# Fitting two helices against the sheet of an MpsC domain

How does a small protein grip a sheet whose surface mixes greasy side chains with acids and bases? It must cover the nonpolar patches without burying charges that have no partner. Our target is an MpsC domain-containing protein of the Na+-translocating membrane potential-generating system, from Spirochaetota, and our binder is a 63-residue minibinder that lays two helices against it. Every structure and every shift in binding here is computed, not measured.

The target sequence: MKSDAAQLMRVAEEVLKYFYIRGSRSVKVSYDFGEERSFCAVSAKDILLEAKDEAYLRHVFDGPVQPEIANYYGTLVGRRRDELEMELVGTMAELEDLQNEEGLGVVLVLSRREMEYRSAHKK

The starting binder: QESWREIFAKLLREALRELKRKLEEAEGEGSEEIERIEDQFFADLQAILARARKLAEEEEKAQ

Here is the predicted structure of the unmutated complex.
């Protein structure tokens, strides 16, 4: 429940900002914090993401850290600061689901595994 | 044997299908009915997240 919960909350905050920038005026965030894994769902019923933005979110949360991609985005002219922050936080959570449907809006579900603190102490 | 992610995906898909169906049936109703339907969905979503957490914890104990 320590830094891992704080990291997931930071990720959810960046997603919330991303949805607001994409036009949402009604974003809800739901959390469930566990000892082994924590979850959040960020929902914006009043927007639909364009296909490119949906693909972007899937890429941002798609597996391990990709420093070459983060560096590439950091050098692009016109890249928005919130998208750079999204790239940075995307390495801190795993994508469990992304729904983007007319009538329902956007629902993004992320999780984060409790990392080294719960494993045996090194040394 | 179904992983916690497979179970979670099924539960969430079912909840979203029900939300869509209820909103379509309530087309033309007032905003109070729409809000009630959406509030129920978020309560269900919270329960689904808790279920996924418990299942994930059970899978880790089995390891």
């Amino acid at each position: 429940m320590k830094s891992d919960a704080a990291q997931l909350m930071r990720v959810a905050e960046e997603v919330l900002k991303y949805f607001y920038i994409r036009g949402s005026r009604s974003v809800k965030v739901s959390y469930d914090f566990g000892e082994e894994r924590s979850f959040c769902a960020v929902s914006a019923k009043d927007i639909l993401l364009e296909a490119k933005d949906e693909a972007y979110l899937r890429h941002v949360f798609d597996g391990p850290v990709q420093p070459e991609i983060a560096n590439y985005y950091g050098t692009l002219v016109g890249r928005r600061r919130d998208e750079l922050e999204m790239e940075l936080v995307g390495t801190m959570a795993e994508l469990e689901d992304l729904q983007n449907e007319e009538g329902l809006g956007v629902v993004l579900v992320l999780s984060r595994r409790e990392m080294e603190y719960r494993s045996a102490h090194k040394k | 044997q179904e992983s916690w992610r497979e179970i979670f995906a099924k539960l969430l898909r079912e909840a979203l299908r029900e939300l869509k169906r209820k909103l379509e049936e309530a087309e033309g109703e007032g905003s109070e009915e729409i809000e009630r339907i959406e509030d129920q969905f978020f309560a269900d979503l919270q329960a689904i997240l808790a279920r996924a957490r418990k299942l994930a914890e059970e899978e880790e104990k089995a390891q």

Each variant is compared with its parent, the best design up to that point.

## 1. Alanine 52 to isoleucine

Ala52, on the binder's second helix, rests against the target's Phe39. What does isoleucine here do to binding? It sharply weakens predicted binding, and no reliable pose emerges. The helix probably lies too close to the ring to admit a branched side chain.

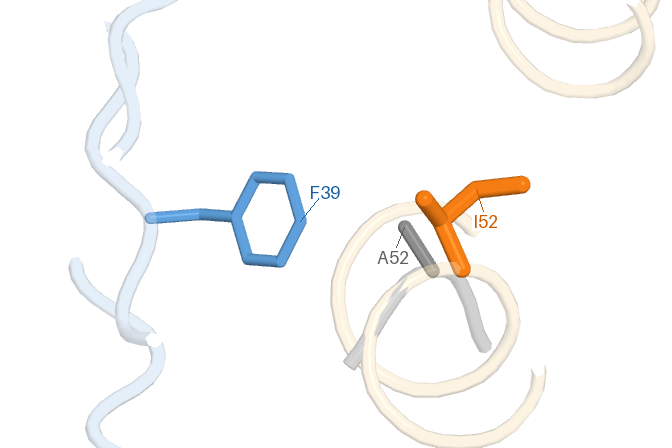
Alanine 52 to isoleucine beside the target's Phe39, with the old side chain gray, the new one orange and target residues blue. Here and below, any dashes link polar atoms that lie close in one sampled model; only those that persist from model to model count as bonds in the text.

## 2. Leucine 12 to isoleucine, glutamate 57 to glutamine

Leu12, on the binder's first helix, packs against the target's Asp97, while Glu57, on the second, touches the target's Glu36. Where should this variant rank against the parent? Far below it in predicted binding, with its placement uncertain. Isoleucine suits helices less well than leucine, but the two changes cannot be separated here.

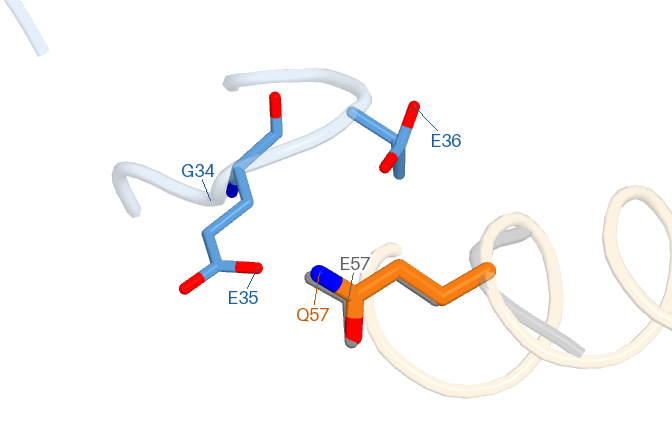
Glutamate 57 to glutamine near the target's Gly34, Glu35 and Glu36, with the variant laid onto the parent's pose.

## 3. Alanine 56 to tyrosine

The binder's Ala56, on the second helix, only grazes the target's Arg37. Does tyrosine give better affinity? No, predicted affinity is much poorer, and the binder finds no convincing position. There may simply be no room for a ring.

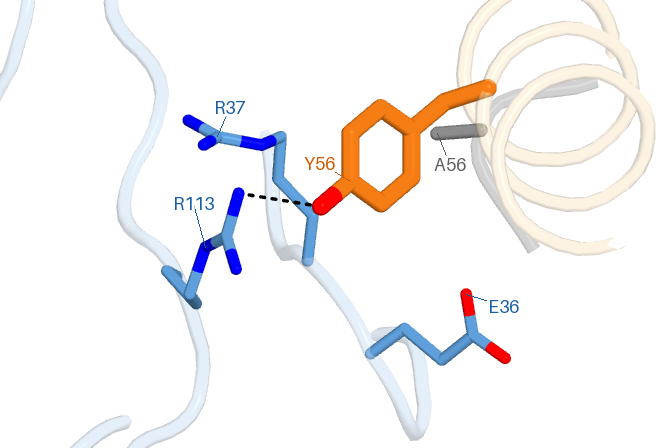
Alanine 56 to tyrosine among the target's Glu36, Arg37 and Arg113.

## 4. Leucine 23 to phenylalanine

Leu23, late in the binder's first helix, brushes the target's Gly103 and Leu104. Is binding gained or reduced with phenylalanine? Predicted binding is greatly reduced, leaving no trustworthy pose. Such light contacts do not explain so large a loss.

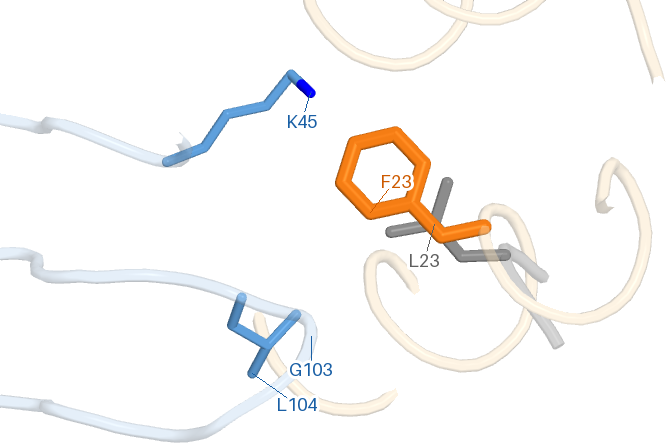
Leucine 23 to phenylalanine near the target's Lys45, Gly103 and Leu104.

## 5. Alanine 52 to methionine

Return to the binder's Ala52 and its contact with the target's Phe39. Does methionine make the association less stable? Yes, the modelled association is less stable, though the loss is smaller than with isoleucine. Met52 still packs on Phe39. A flexible chain can presumably bend aside, yet this spot seems to prefer something small.

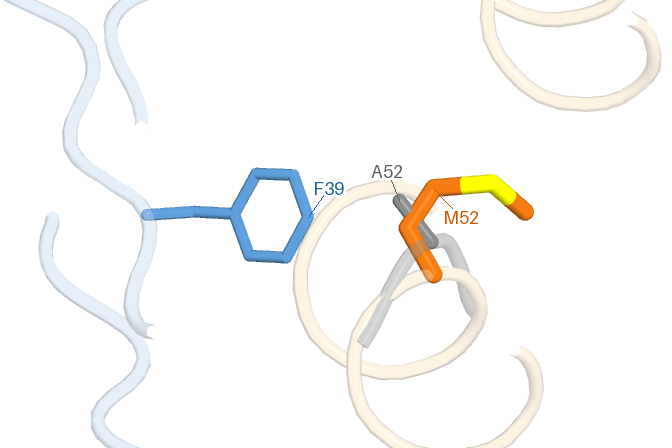
Alanine 52 to methionine beside the target's Phe39.

## 6. Phenylalanine 8 to histidine

Phe8, on the binder's first helix, lies against the target's Glu96 and Val109. What consequence does histidine have? Computed binding becomes much weaker, with no dependable pose. A smaller, polar ring is probably poor cover for the valine and the nonpolar stem of the glutamate.

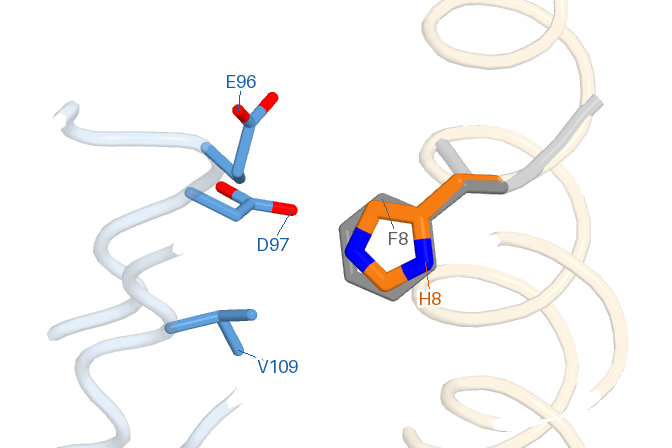
Phenylalanine 8 to histidine by the target's Glu96, Asp97 and Val109.

## 7. Phenylalanine 42 to isoleucine, glutamate 57 to alanine

On the binder's second helix, Phe42 packs against the target's Lys28 and Ser43, and Glu57 against its Glu36. What does this pair of changes do to binding? It severely weakens predicted binding, and the docking becomes doubtful. A branched, greasy residue may fit badly beside lysine and serine, although this variant alone cannot assign the blame.

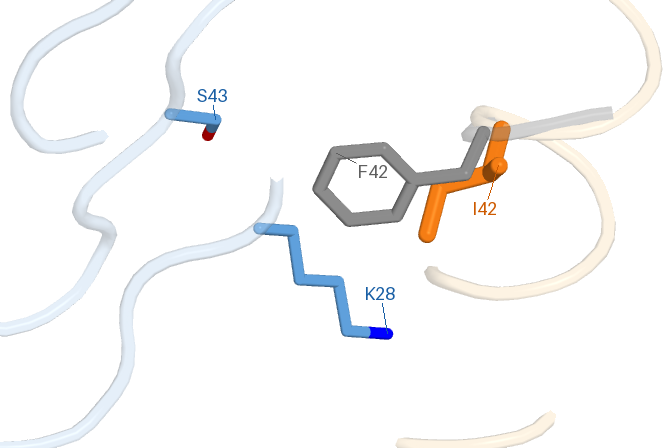
Phenylalanine 42 to isoleucine near the target's Lys28 and Ser43, with the variant laid onto the parent's pose.

## 8. Lysine 20 to arginine

Lys20, on the binder's first helix, leans on the target's Leu104. How should the arginine variant rank? Above the parent in predicted binding, so it becomes the new parent.

Arg20 keeps the leucine contact and forms a salt bridge with the target's Glu101, which its longer reach probably allows. Other contacts shift too: the binder's Ala56 settles on the target's Arg37 and its Glu60 backbone hydrogen-bonds to the target's Arg113, while its Gln46 loses a hydrogen bond to the backbone of the target's Tyr31.

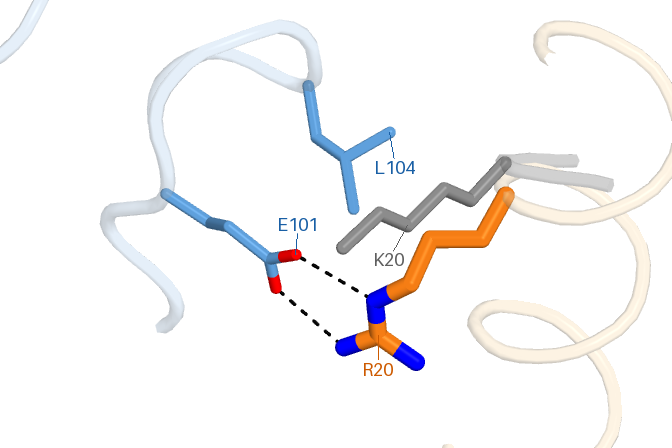
Lysine 20 to arginine with the target's Glu101 and Leu104.

## 9. Phenylalanine 42 to glutamine, alanine 50 to serine

The binder's Phe42 now touches the target's Lys28, Ser30 and Ser43, while Ala50, on the same helix, scarcely reaches the target's Asp32. Do glutamine and serine give better affinity? Yes, predicted affinity improves, and both changes are carried forward.

Gln42 still packs on Lys28 and hydrogen-bonds to Ser43, whereas Ser50 stays marginal. The binder's Phe41 gains contact with the target's Val107, and its Gln46 recovers the backbone bond. An amide plausibly suits this polar patch, but neither change is tested alone.

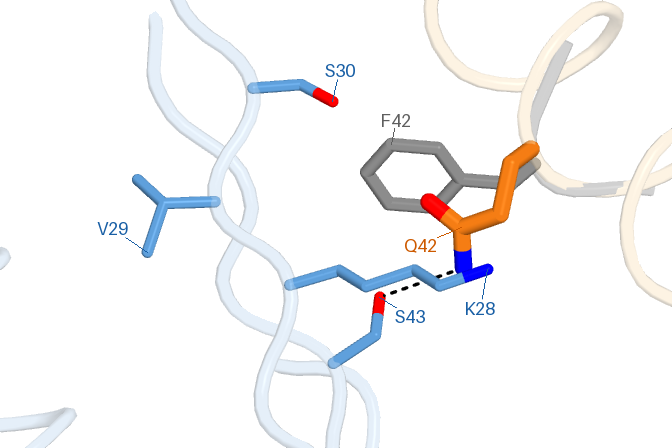
Phenylalanine 42 to glutamine among the target's Lys28, Val29, Ser30 and Ser43.

## 10. Glutamate 60 to arginine

Near the end of the binder's second helix, Glu60 forms a salt bridge with the target's Arg37 and contacts its Arg113. Is binding gained or reduced by reversing the charge? Reduced, according to the prediction, so the glutamate stays.

Arg60 pairs with the target's Glu36 instead, abandoning both arginines, and the binder's Ala56 loses its contact with Arg37. The new salt bridge apparently does not repay the cost of bringing positive charge near two basic residues.

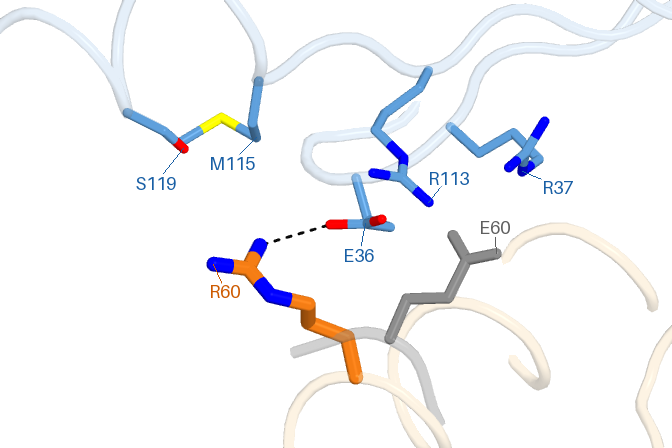
Glutamate 60 to arginine near the target's Glu36, Arg37 and Arg113.

## 11. Glutamine 46 to methionine

Gln46, midway along the binder's second helix, hydrogen-bonds to the backbone of the target's Tyr31. Does methionine make the association less stable? No, computed stability is about the same, and the parent is kept. Met46 packs on the target's Ser30, while the binder's Leu49 loses contact with that serine and Cys40. The hydrogen bond seems replaceable by packing.

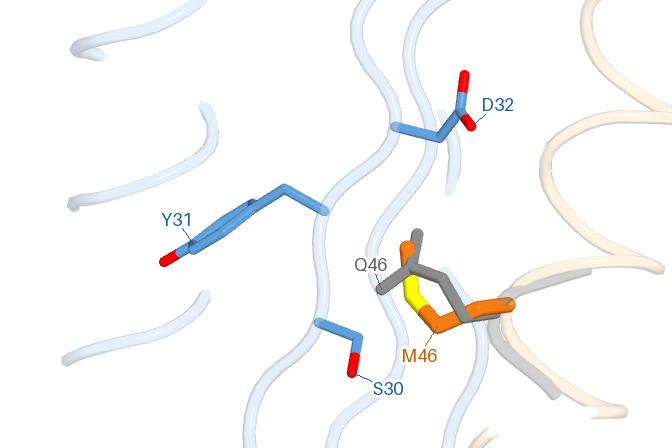
Glutamine 46 to methionine beside the target's Ser30, Tyr31 and Asp32.

## 12. Leucine 16 to tyrosine

Leu16, on the binder's first helix, packs against the target's Gln99. What consequence does tyrosine have? Predicted binding becomes stronger, and this variant takes over as parent.

Tyr16 keeps the Gln99 contact, reaches the target's Val107 and hydrogen-bonds to its Asp97. Nearby, the binder's Phe8 exchanges a contact with Asp97 for one with the target's Phe39. Tyrosine likely suits this mixed surface because its ring covers carbon while its hydroxyl satisfies an acid.

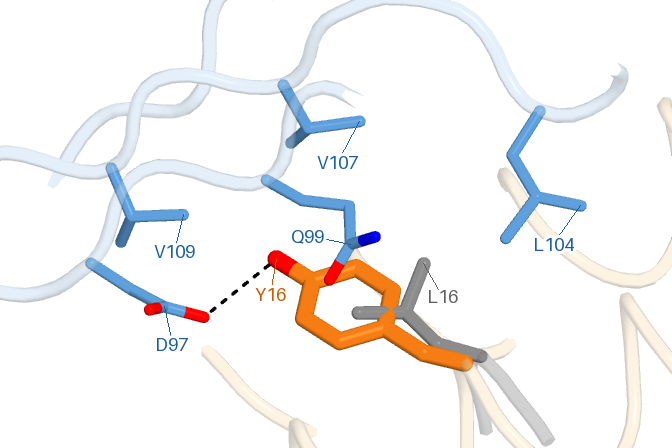
Leucine 16 to tyrosine among the target's Asp97, Gln99, Leu104, Val107 and Val109.

## 13. Glutamate 38 to glutamine

Early in the binder's second helix, Glu38 packs against the target's Lys45 and forms a salt bridge with it. What does removing the charge do? Nothing notable; predicted binding holds steady, and the change is not adopted. Gln38 keeps the packing without the bridge, which may be worth little because water competes for both charges.

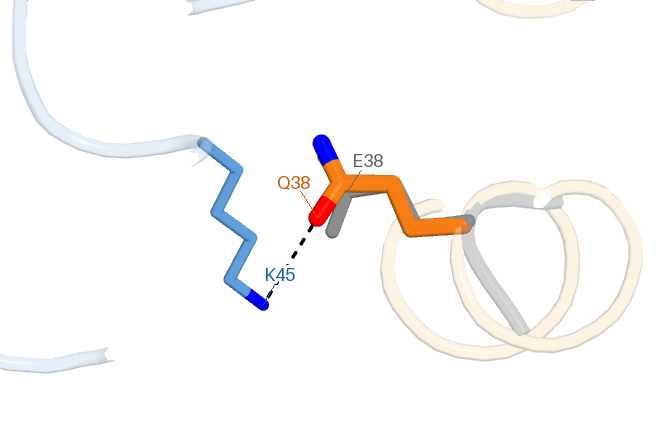
Glutamate 38 to glutamine beside the target's Lys45.

## 14. Leucine 12 to proline

The binder's Leu12 still rests on the target's Asp97. Where should a proline variant rank? Far below the parent in predicted binding.

Pro12 hardly reaches Asp97, and at the other helix the binder's Glu60 loses its contacts with the target's Arg37 and Arg113. Proline cannot donate a backbone hydrogen bond, so it probably strains the first helix as well as removing packing.

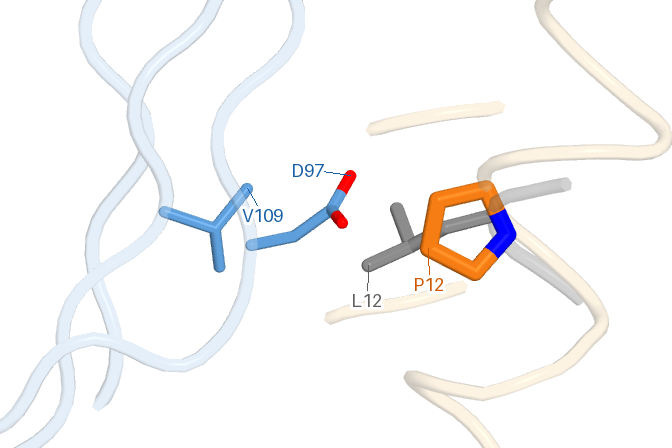
Leucine 12 to proline near the target's Asp97 and Val109.

## 15. Tyrosine 16 to histidine, glutamate 57 to isoleucine

The binder's Tyr16 engages the target's Asp97, Gln99 and Val107. Its Glu57 touches the target's Glu36 and now hydrogen-bonds to the backbone of the neighbouring Glu35. Does this pair of changes give better affinity? No, predicted affinity is far poorer, and no credible pose remains. Histidine may be too short to bond like tyrosine and too polar to pack like leucine, but the isoleucine could also contribute.

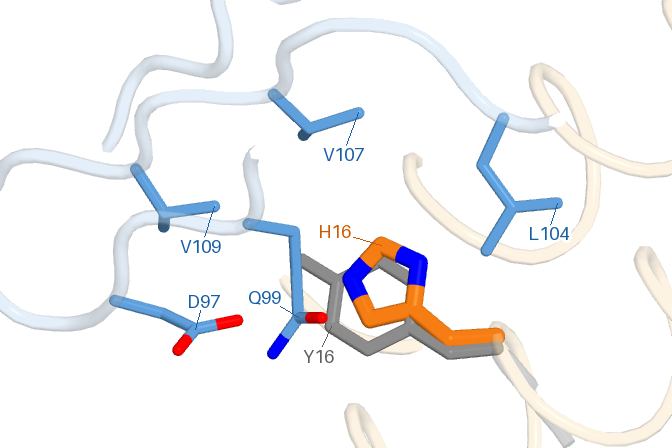
Tyrosine 16 to histidine among the target's Asp97, Gln99, Leu104, Val107 and Val109.

## 16. Glutamate 57 to alanine

Take the binder's Glu57 alone, with its contacts to the target's Glu35 and Glu36. Is binding gained or reduced with alanine? Neither; predicted binding is essentially unchanged, and the parent stands.

Ala57 loses the hydrogen bond but still touches Glu36. This casts suspicion on the changes at binder positions 12, 42 and 16 in variants 2, 7 and 15. It is not proof, since those variants differ in parent or in the residue at 57.

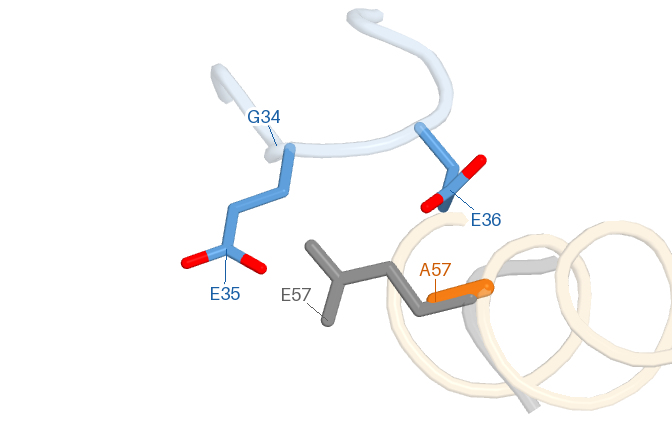
Glutamate 57 to alanine by the target's Gly34, Glu35 and Glu36.

## What does this target want?

The best design is variant 12, which carries Tyr16, Arg20, Gln42 and Ser50. It is predicted to bind far better than the starting binder, with a confidently modelled interface.

Its sequence: QESWREIFAKLLREAYRELRRKLEEAEGEGSEEIERIEDQFQADLQAILSRARKLAEEEEKAQ

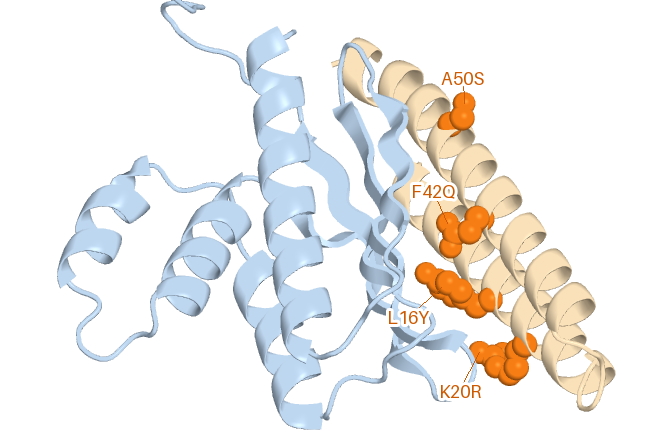
The whole final complex, with the target pale blue, the binder pale orange and side chains that differ from the start as orange spheres.

On the binder's first helix, the predictions favor nonpolar packing from Phe8 and Leu12, a hydroxyl-bearing ring at 16 for the target's Asp97 and Val107, and arginine at 20 for its Glu101. On the second, they favor small residues at 52 and 56, facing the target's Phe39 and Arg37, an acid at 60, and probably an amide at 42 for the target's Ser43. The binder's Trp4, Arg5, Leu49 and Arg53 also sit in the interface but are never varied.

Binder positions 38, 46 and 57 each tolerate losing a salt bridge or hydrogen bond. What the predictions disfavor is bulk at 52 or 56, phenylalanine at 23, histidine at 8, proline at 12 and positive charge at 60.